Nanobody design against a cold-shock domain protein

The binder covered a patch of exposed strands on the target, a cold-shock domain (CSD) protein, along with an adjoining loop and a short helical turn. All structures and outcomes were computed, with the effect of each replacement inferred from prediction and never measured.

Target sequence: MHNRLLGTVKWFHEDHGMGVISSDEEEVDYFVTQLAIIEGGQGSLQEGERVSFEPVIEGVACWAFNVIREQP

Starting nanobody sequence: QVQLVESGGGVVQPGRSLRLSCAASGSIIYIAEMGWYRQAPGKQRELVASIKVGKGEINYADSVKGRFTISRDNSKNTMYLQMNSLKPEDTAVYYCYADILRRRPGGGYEIRNYWGQGTQVTVSS

Predicted structure:
Amino acid sequence: MHNRLLGTVKWFHEDHGMGVISSDEEEVDYFVTQLAIIEGGQGSLQEGERVSFEPVIEGVACWAFNVIREQP
Amino acid sequence: QVQLVESGGGVVQPGRSLRLSCAASGSIIYIAEMGWYRQAPGKQRELVASIKVGKGEINYADSVKGRFTISRDNSKNTMYLQMNSLKPEDTAVYYCYADILRRRPGGGYEIRNYWGQGTQVTVSS
Repeated sequence: MHNRLLGTVKWFHEDHGMGVISSDEEEVDYFVTQLAIIEGGQGSLQEGERVSFEPVIEGVACWAFNVIREQP
Repeated sequence: QVQLVESGGGVVQPGRSLRLSCAASGSIIYIAEMGWYRQAPGKQRELVASIKVGKGEINYADSVKGRFTISRDNSKNTMYLQMNSLKPEDTAVYYCYADILRRRPGGGYEIRNYWGQGTQVTVSS
């Protein structure tokens, strides 16, 4: 893994299994799916939760891959 | 802007098969959920099958489990419903739907629900 960012979960829709992460270093929002979350219970995120992730561009959007929950 | 177009409906005898298609087009960031509802005359619209893409989950109504299979093509723009062992009670208008991630006018993001116009499936002797 060459590039990991830190960010905060803006929102996560559990029913759809997707949400948005605001990165600390950029003004670009990153989309996240439940399937991209590494380890940690149910593969869900909470608003305000701190995470690290690998940024990936797919199509017209930026995505968070290999998302790991970080401690507060 | 975003369009969903169903195809593949028709009239068939009990025990036969049909395959429905739903093609999504337009300005789409991500399809969070795609699936099929059906509505028979005088009844409420009911879920038949769905794919929750972000969760990797597929769900079926109990009445169709083991007979119907939902899938997506490799481009992820087209969804299929393979309907085997059709019964008269499967007679309905079948509607494709999708919950699609899009940017809100004025900023932010939303997931918005879209529907196709429906395709008639009739199972009768």

The target's strands presented Trp11, His13, Met18, Asp29, Phe31, Thr33 and Trp63. Its loop carried Glu14, Asp15 and His16, and its turn Gln34 and Leu35. Nanobody residues were numbered sequentially along the chain. Each trial modified the best design so far, called the reference, which was initially the starting nanobody.

Trial 1. The call for alanine 32 to leucine in CDR1 and leucine 101 to aspartate in CDR3: predicted binding was sharply down. Ala32 had rested against the target's His16, and Leu101 against its Met18 and Phe31. The variant could not be placed reliably. A charge on that greasy patch was plausibly costly, though crowding at position 32 may have contributed.

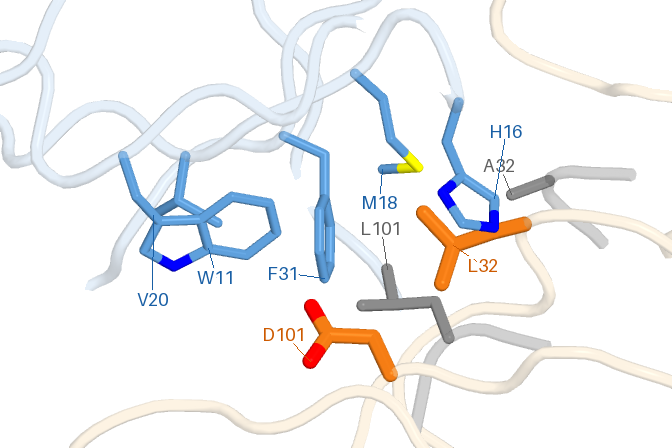
Leucine 101 to aspartate and alanine 32 to leucine near the target's His16, Met18 and Phe31, with old side chains gray, new ones orange and target residues blue. Throughout, dashed lines are the polar contacts of just the one model drawn; the text goes by what most predictions agree on, which may be fewer bonds.

Trial 2. With alanine 32 to methionine and tyrosine 109 to asparagine in place, the binder was predicted to underperform the reference badly. No dependable complex emerged. Methionine may have been too long beside the target's His16, while asparagine gave up the CDR3 ring that had lain against its Asp29 and Phe31.

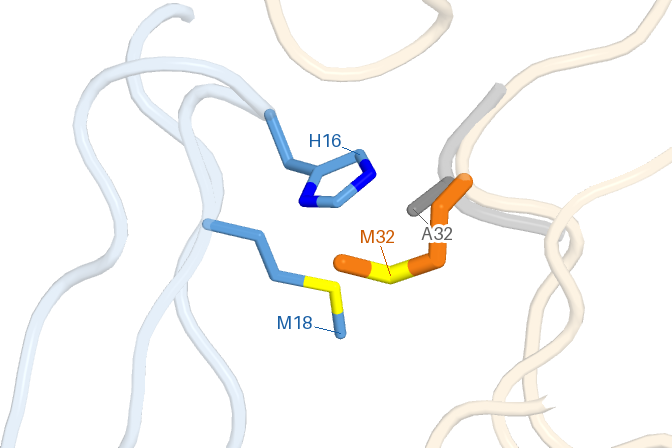
Alanine 32 to methionine, beside the target's His16 and Met18.

Trial 3. As for lysine 55 to leucine in CDR2 and tyrosine 109 to phenylalanine, the binder ended up with weaker predicted binding. Lys55 had lain along the target's His16, Gly17 and Gln34 and hydrogen-bonded to the backbone of Glu14. Leucine's side chain could not make that bond, and phenylalanine lacked a hydroxyl to offer near Asp29. Either loss could have mattered, but the variant's position was uncertain.

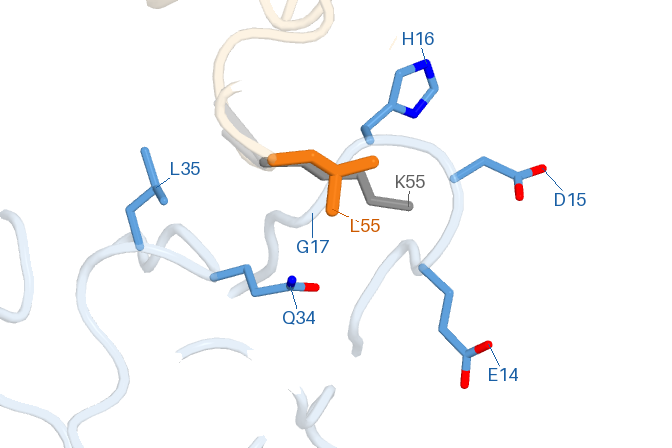
Lysine 55 to leucine, with the target's Glu14 to Gly17 and Gln34.

Trial 4. For valine 53 to isoleucine and lysine 55 to leucine, both in CDR2, the computed call was that binding fell. Val53 had only grazed the target's Leu35, and the new contacts could not be established. A second setback with Leu55 suggested that the lysine was useful.

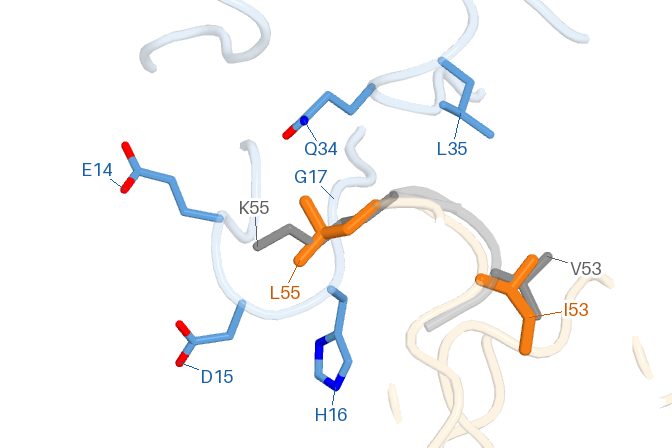
Lysine 55 to leucine and valine 53 to isoleucine, near the target's His16, Gln34 and Leu35.

Trial 5. With valine 53 to proline and aspartate 99 to alanine in CDR3, the binder was predicted to outbind the reference. Pro53 brushed the target's Leu35 as valine had. Ala99 gave up aspartate's hydrogen bond and most of its contact with His16, while the binder's Lys52 gained a bond to the target's Asp15 backbone. Proline may have steadied CDR2, or removing a partly buried charge may have helped. Both replacements entered the reference.

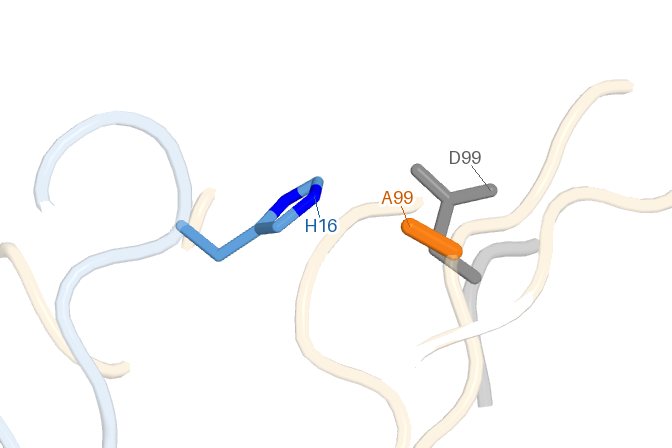
Aspartate 99 to alanine, beside the target's His16.

Trial 6. As for lysine 52 to asparagine, made alone in CDR2, the binder ended up binding better in the prediction. The residue's hydrogen bond moved from the target's Asp15 backbone to that of His16. The binder's Tyr30 picked up Thr33, and its Ala32 drew away from His16. A short amide probably met the loop's backbone with less flexibility to lose than lysine. Asn52 was carried forward.

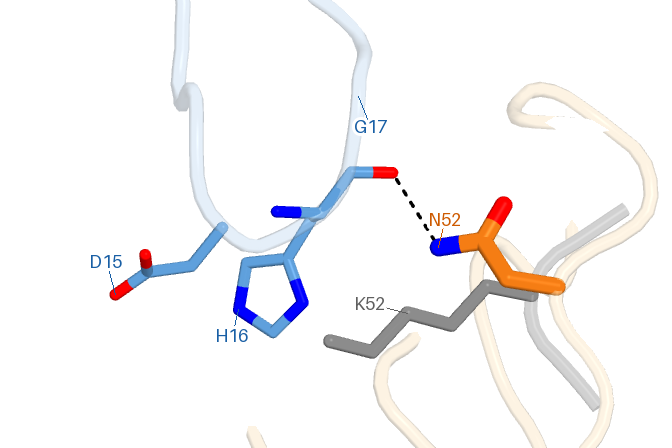
Lysine 52 to asparagine, with the target's Asp15, His16 and Gly17.

Trial 7. The prediction for lysine 55 to asparagine and isoleucine 111 to threonine in CDR3 put binding far down. Lys55 had spanned the target's His16, Gly17 and Gln34, and Ile111 had nestled among its Trp11, His13, His16 and Met18. No trustworthy arrangement was found. Both replacements removed hydrocarbon surface, which probably left those residues less well covered.

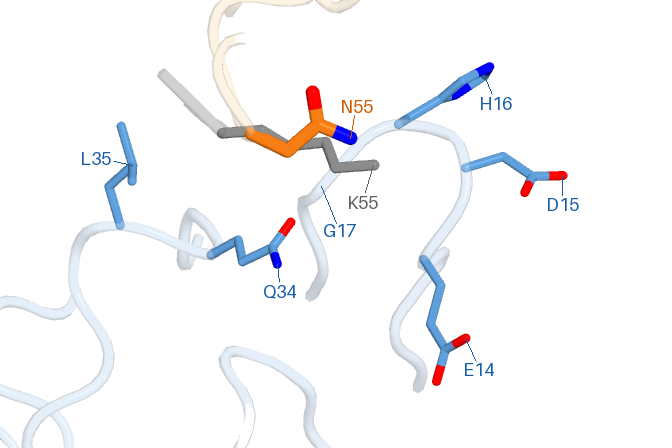
Lysine 55 to asparagine, near the target's His16, Gly17 and Gln34.

Trial 8. With tyrosine 30 to alanine in CDR1 and proline 53 to arginine in place, the modelled binder fell short of the reference. Tyr30 had covered the target's Met18, Thr33 and Trp63, whereas alanine kept only Trp63. Arg53 reached over to Met18 and Trp63, but Lys55 lost the target's His16 and Gly17, and Asn52's bond shifted to Asp15. Arginine seemed to fill the ring's vacancy at the expense of CDR2's fit.

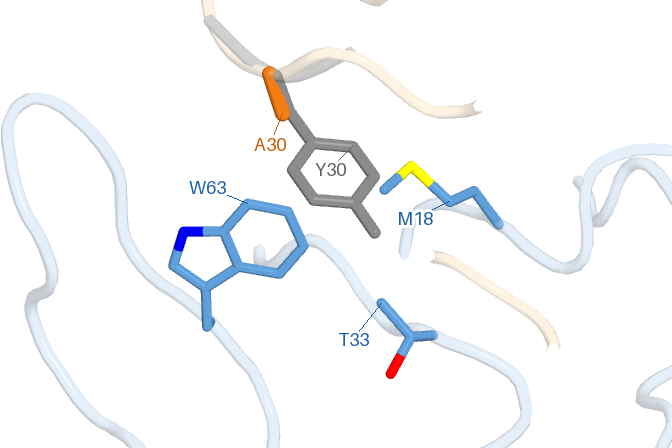
Tyrosine 30 to alanine, facing the target's Met18, Thr33 and Trp63.

Trial 9. As for isoleucine 29 to valine in CDR1 and alanine 99 to leucine, predicted binding ended up worse. Ile29 had sat firmly on the target's Phe31, while the shorter valine only skimmed Phe31, Val60 and Ala61. Leu99 still met His16, but Tyr109 lost the target's Asp29, and Ile111 its Trp11 and His13. The added bulk may have nudged CDR3 outward.

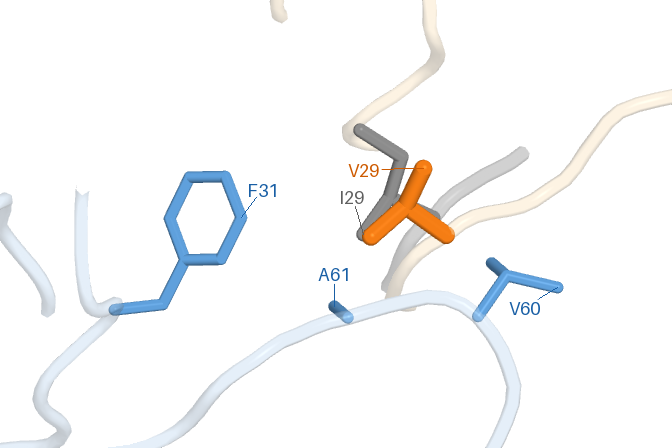
Isoleucine 29 to valine, near the target's Phe31, Val60 and Ala61.

Trial 10. The call for glycine 54 to histidine in CDR2 and tyrosine 109 to proline was a steep drop in expected binding. Gly54 had hydrogen-bonded, main chain to main chain, with the target's Gln34 and Leu35, a close approach that any side chain might obstruct. Proline also removed the aromatic ring over Phe31. The complex was too uncertain to show which mattered more.

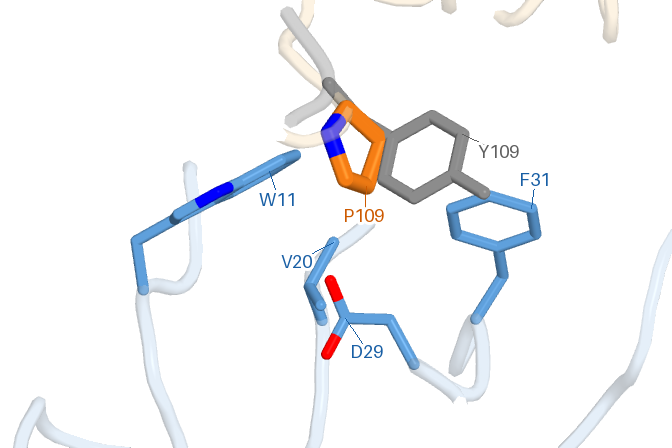
Tyrosine 109 to proline, near the target's Asp29 and Phe31.

Trial 11. With lysine 55 to leucine and proline 105 to serine in CDR3, the binder was predicted to trail the reference by a wide margin. Leu55 kept lysine's contacts with the target's His16, Gly17 and Gln34, and neither residue at position 105 touched the target consistently. Tyr30 lost Thr33 and Ile111 lost Trp11, while Ala32 regained His16. These shifts explained little. Lysine's charge may have suited the target's acidic loop, or serine may have loosened CDR3.

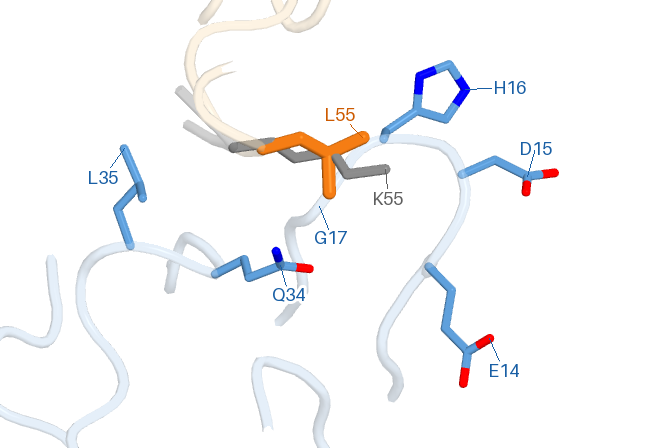
Lysine 55 to leucine, beside the target's Glu14, Asp15, His16 and Gln34.

Trial 12. As for asparagine 52 to proline alone, the binder ended up binding far worse in the model, with no convincing placement. Proline could not donate the hydrogen bond that Asn52 had made to the target's His16 backbone. Directly before Pro53, it may also have distorted CDR2.

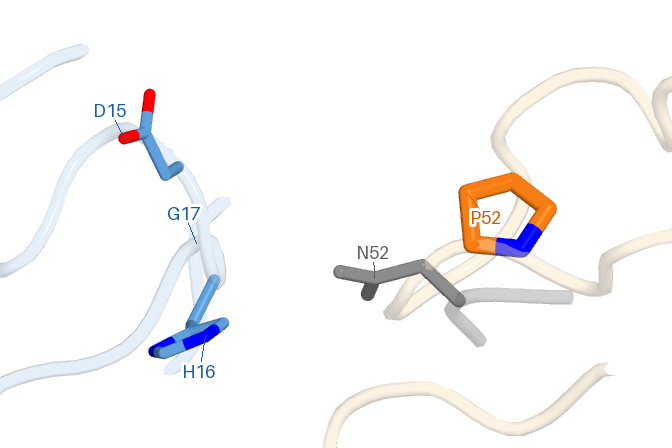
Asparagine 52 to proline, with the target's Asp15, His16 and Gly17.

Trial 13. For alanine 32 to phenylalanine and glutamate 110 to serine in CDR3, computed binding was heavily down. Ala32 had been touching the target's Met18, while Glu110 had met Trp11 only lightly. The variant's contacts were unresolved. Like leucine and methionine earlier, phenylalanine may have been too large for position 32, although none was tried alone.

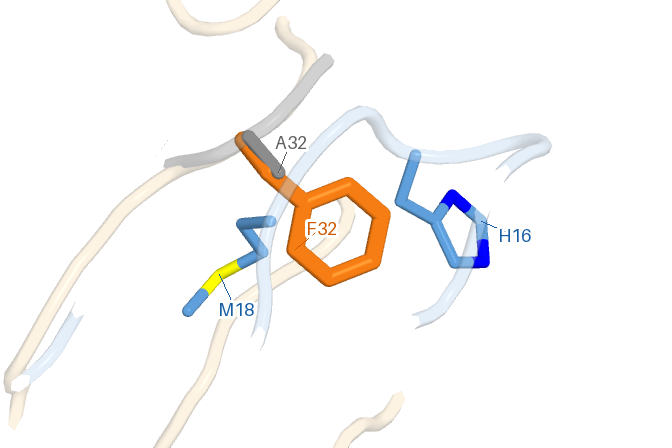
Alanine 32 to phenylalanine, beside the target's His16 and Met18.

Trial 14. With asparagine 52 to tyrosine and leucine 101 to isoleucine in place, the binder was expected to fall well behind the reference. Tyr52 leaned on the target's Asp15 and His16 without asparagine's hydrogen bond. Ile101 kept Met18 and Phe31 but lost Trp11, and the binder's Tyr30, Tyr109 and Ile111 also shed contacts. The missing bond and the altered branching could both have spoiled the fit.

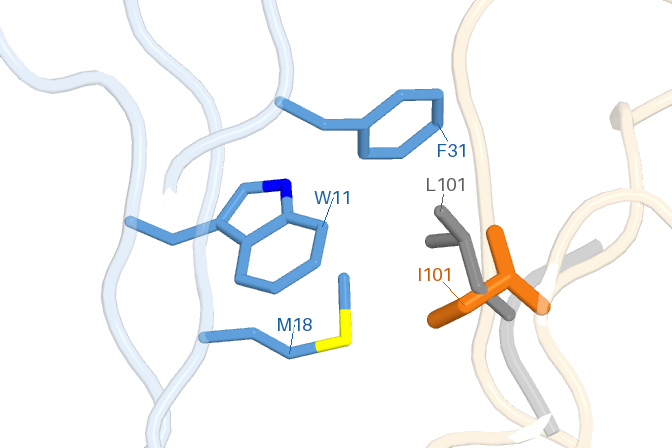
Leucine 101 to isoleucine, among the target's Trp11, Met18 and Phe31.

Trial 15. As for alanine 32 to valine and tyrosine 109 to histidine, the binder ended up with stronger predicted binding. Val32 touched both His16 and Met18 on the target, where alanine had reached only Met18. His109 kept a ring against Asp29 and Phe31 and added a hydrogen bond to Asp29. Lys55 gained a bond to the target's Asp15 backbone, though Tyr30 lost Thr33. A snugger fit and better polar pairing were both plausible causes, and both replacements joined the reference.

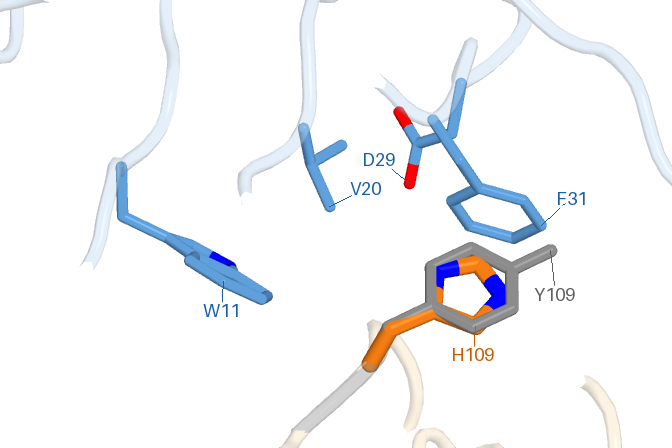
Tyrosine 109 to histidine, near the target's Asp29 and Phe31.

Trial 16. The modelled call for isoleucine 29 to alanine and glutamate 33 to tyrosine, both in CDR1, was a large fall in binding. No firm binding position was obtained. Alanine was probably too short to cover the target's Phe31 as Ile29 had, and tyrosine may have crowded His16, which Glu33 had only brushed.

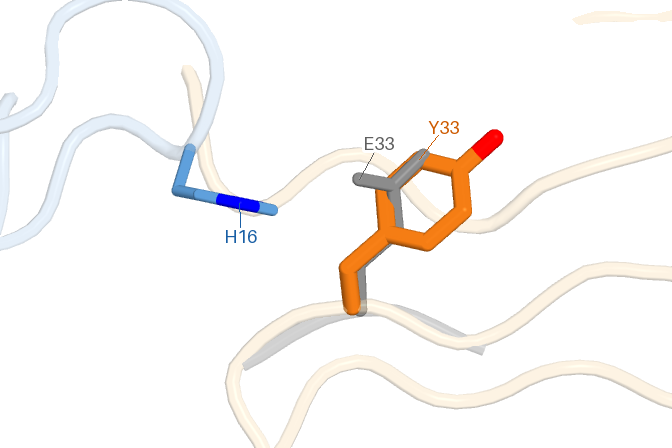
Glutamate 33 to tyrosine beside the target's His16, with the variant laid onto the earlier design's pose.

Trial 17. With proline 53 to phenylalanine alone, the binder was predicted to underperform the reference. Phenylalanine, like proline, merely grazed the target's Leu35. However, Gly54 lost its bond to Leu35, Lys55 lost its bond to Asp15, and Asn52 switched from His16 to Asp15. Position 53 therefore seemed to matter through the shape it gave CDR2.

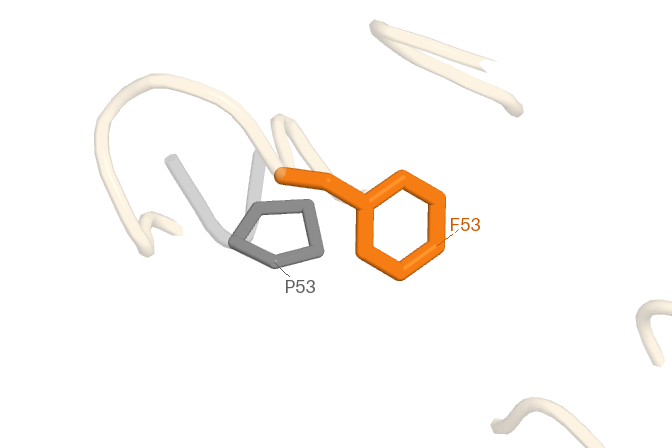
Proline 53 to phenylalanine, with no target residue close enough to be drawn.

The best design came from trial 15 and differed from the start by Val32, Asn52, Pro53, Ala99 and His109. Its predicted binding was far better than the starting nanobody's, with moderate confidence in the modelled interface.

Final nanobody sequence: QVQLVESGGGVVQPGRSLRLSCAASGSIIYIVEMGWYRQAPGKQRELVASINPGKGEINYADSVKGRFTISRDNSKNTMYLQMNSLKPEDTAVYYCYAAILRRRPGGGHEIRNYWGQGTQVTVSS

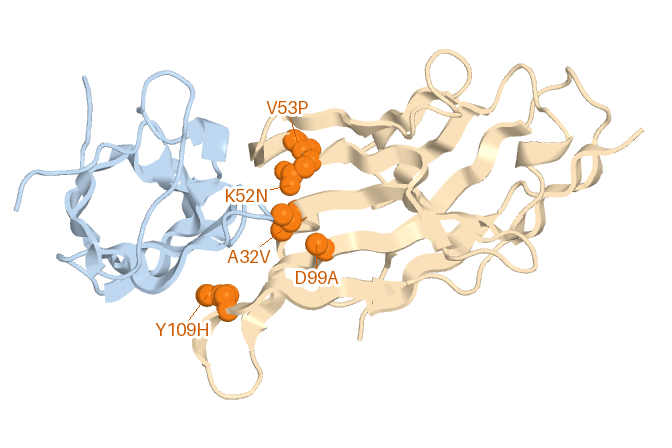
The final complex, with the target pale blue, the binder pale orange and side chains that differ from the start as orange spheres.

On the target's strands, the predictions favored hydrophobic cover from the binder: Ile29 and Leu101 on Phe31, Tyr30 across Met18 and Trp63, and Ile111 among Trp11, His13, His16 and Met18. They favored compact nonpolar residues near His16, namely Val32 and Ala99, and a hydrogen-bonding ring, His109, where Asp29 bordered Phe31. Along the target's loop and turn, they favored backbone hydrogen bonds from the binder's Asn52, Gly54 and Lys55, with Pro53 apparently holding them in position.

The predictions disfavored proline at binder position 52 and phenylalanine at 53, each tried alone. Evidence from paired replacements, which was less certain, argued against bulk at 32, 54 or 99, against replacing Lys55, and against shortening or adding polarity to the hydrophobic side chains over the target's strands.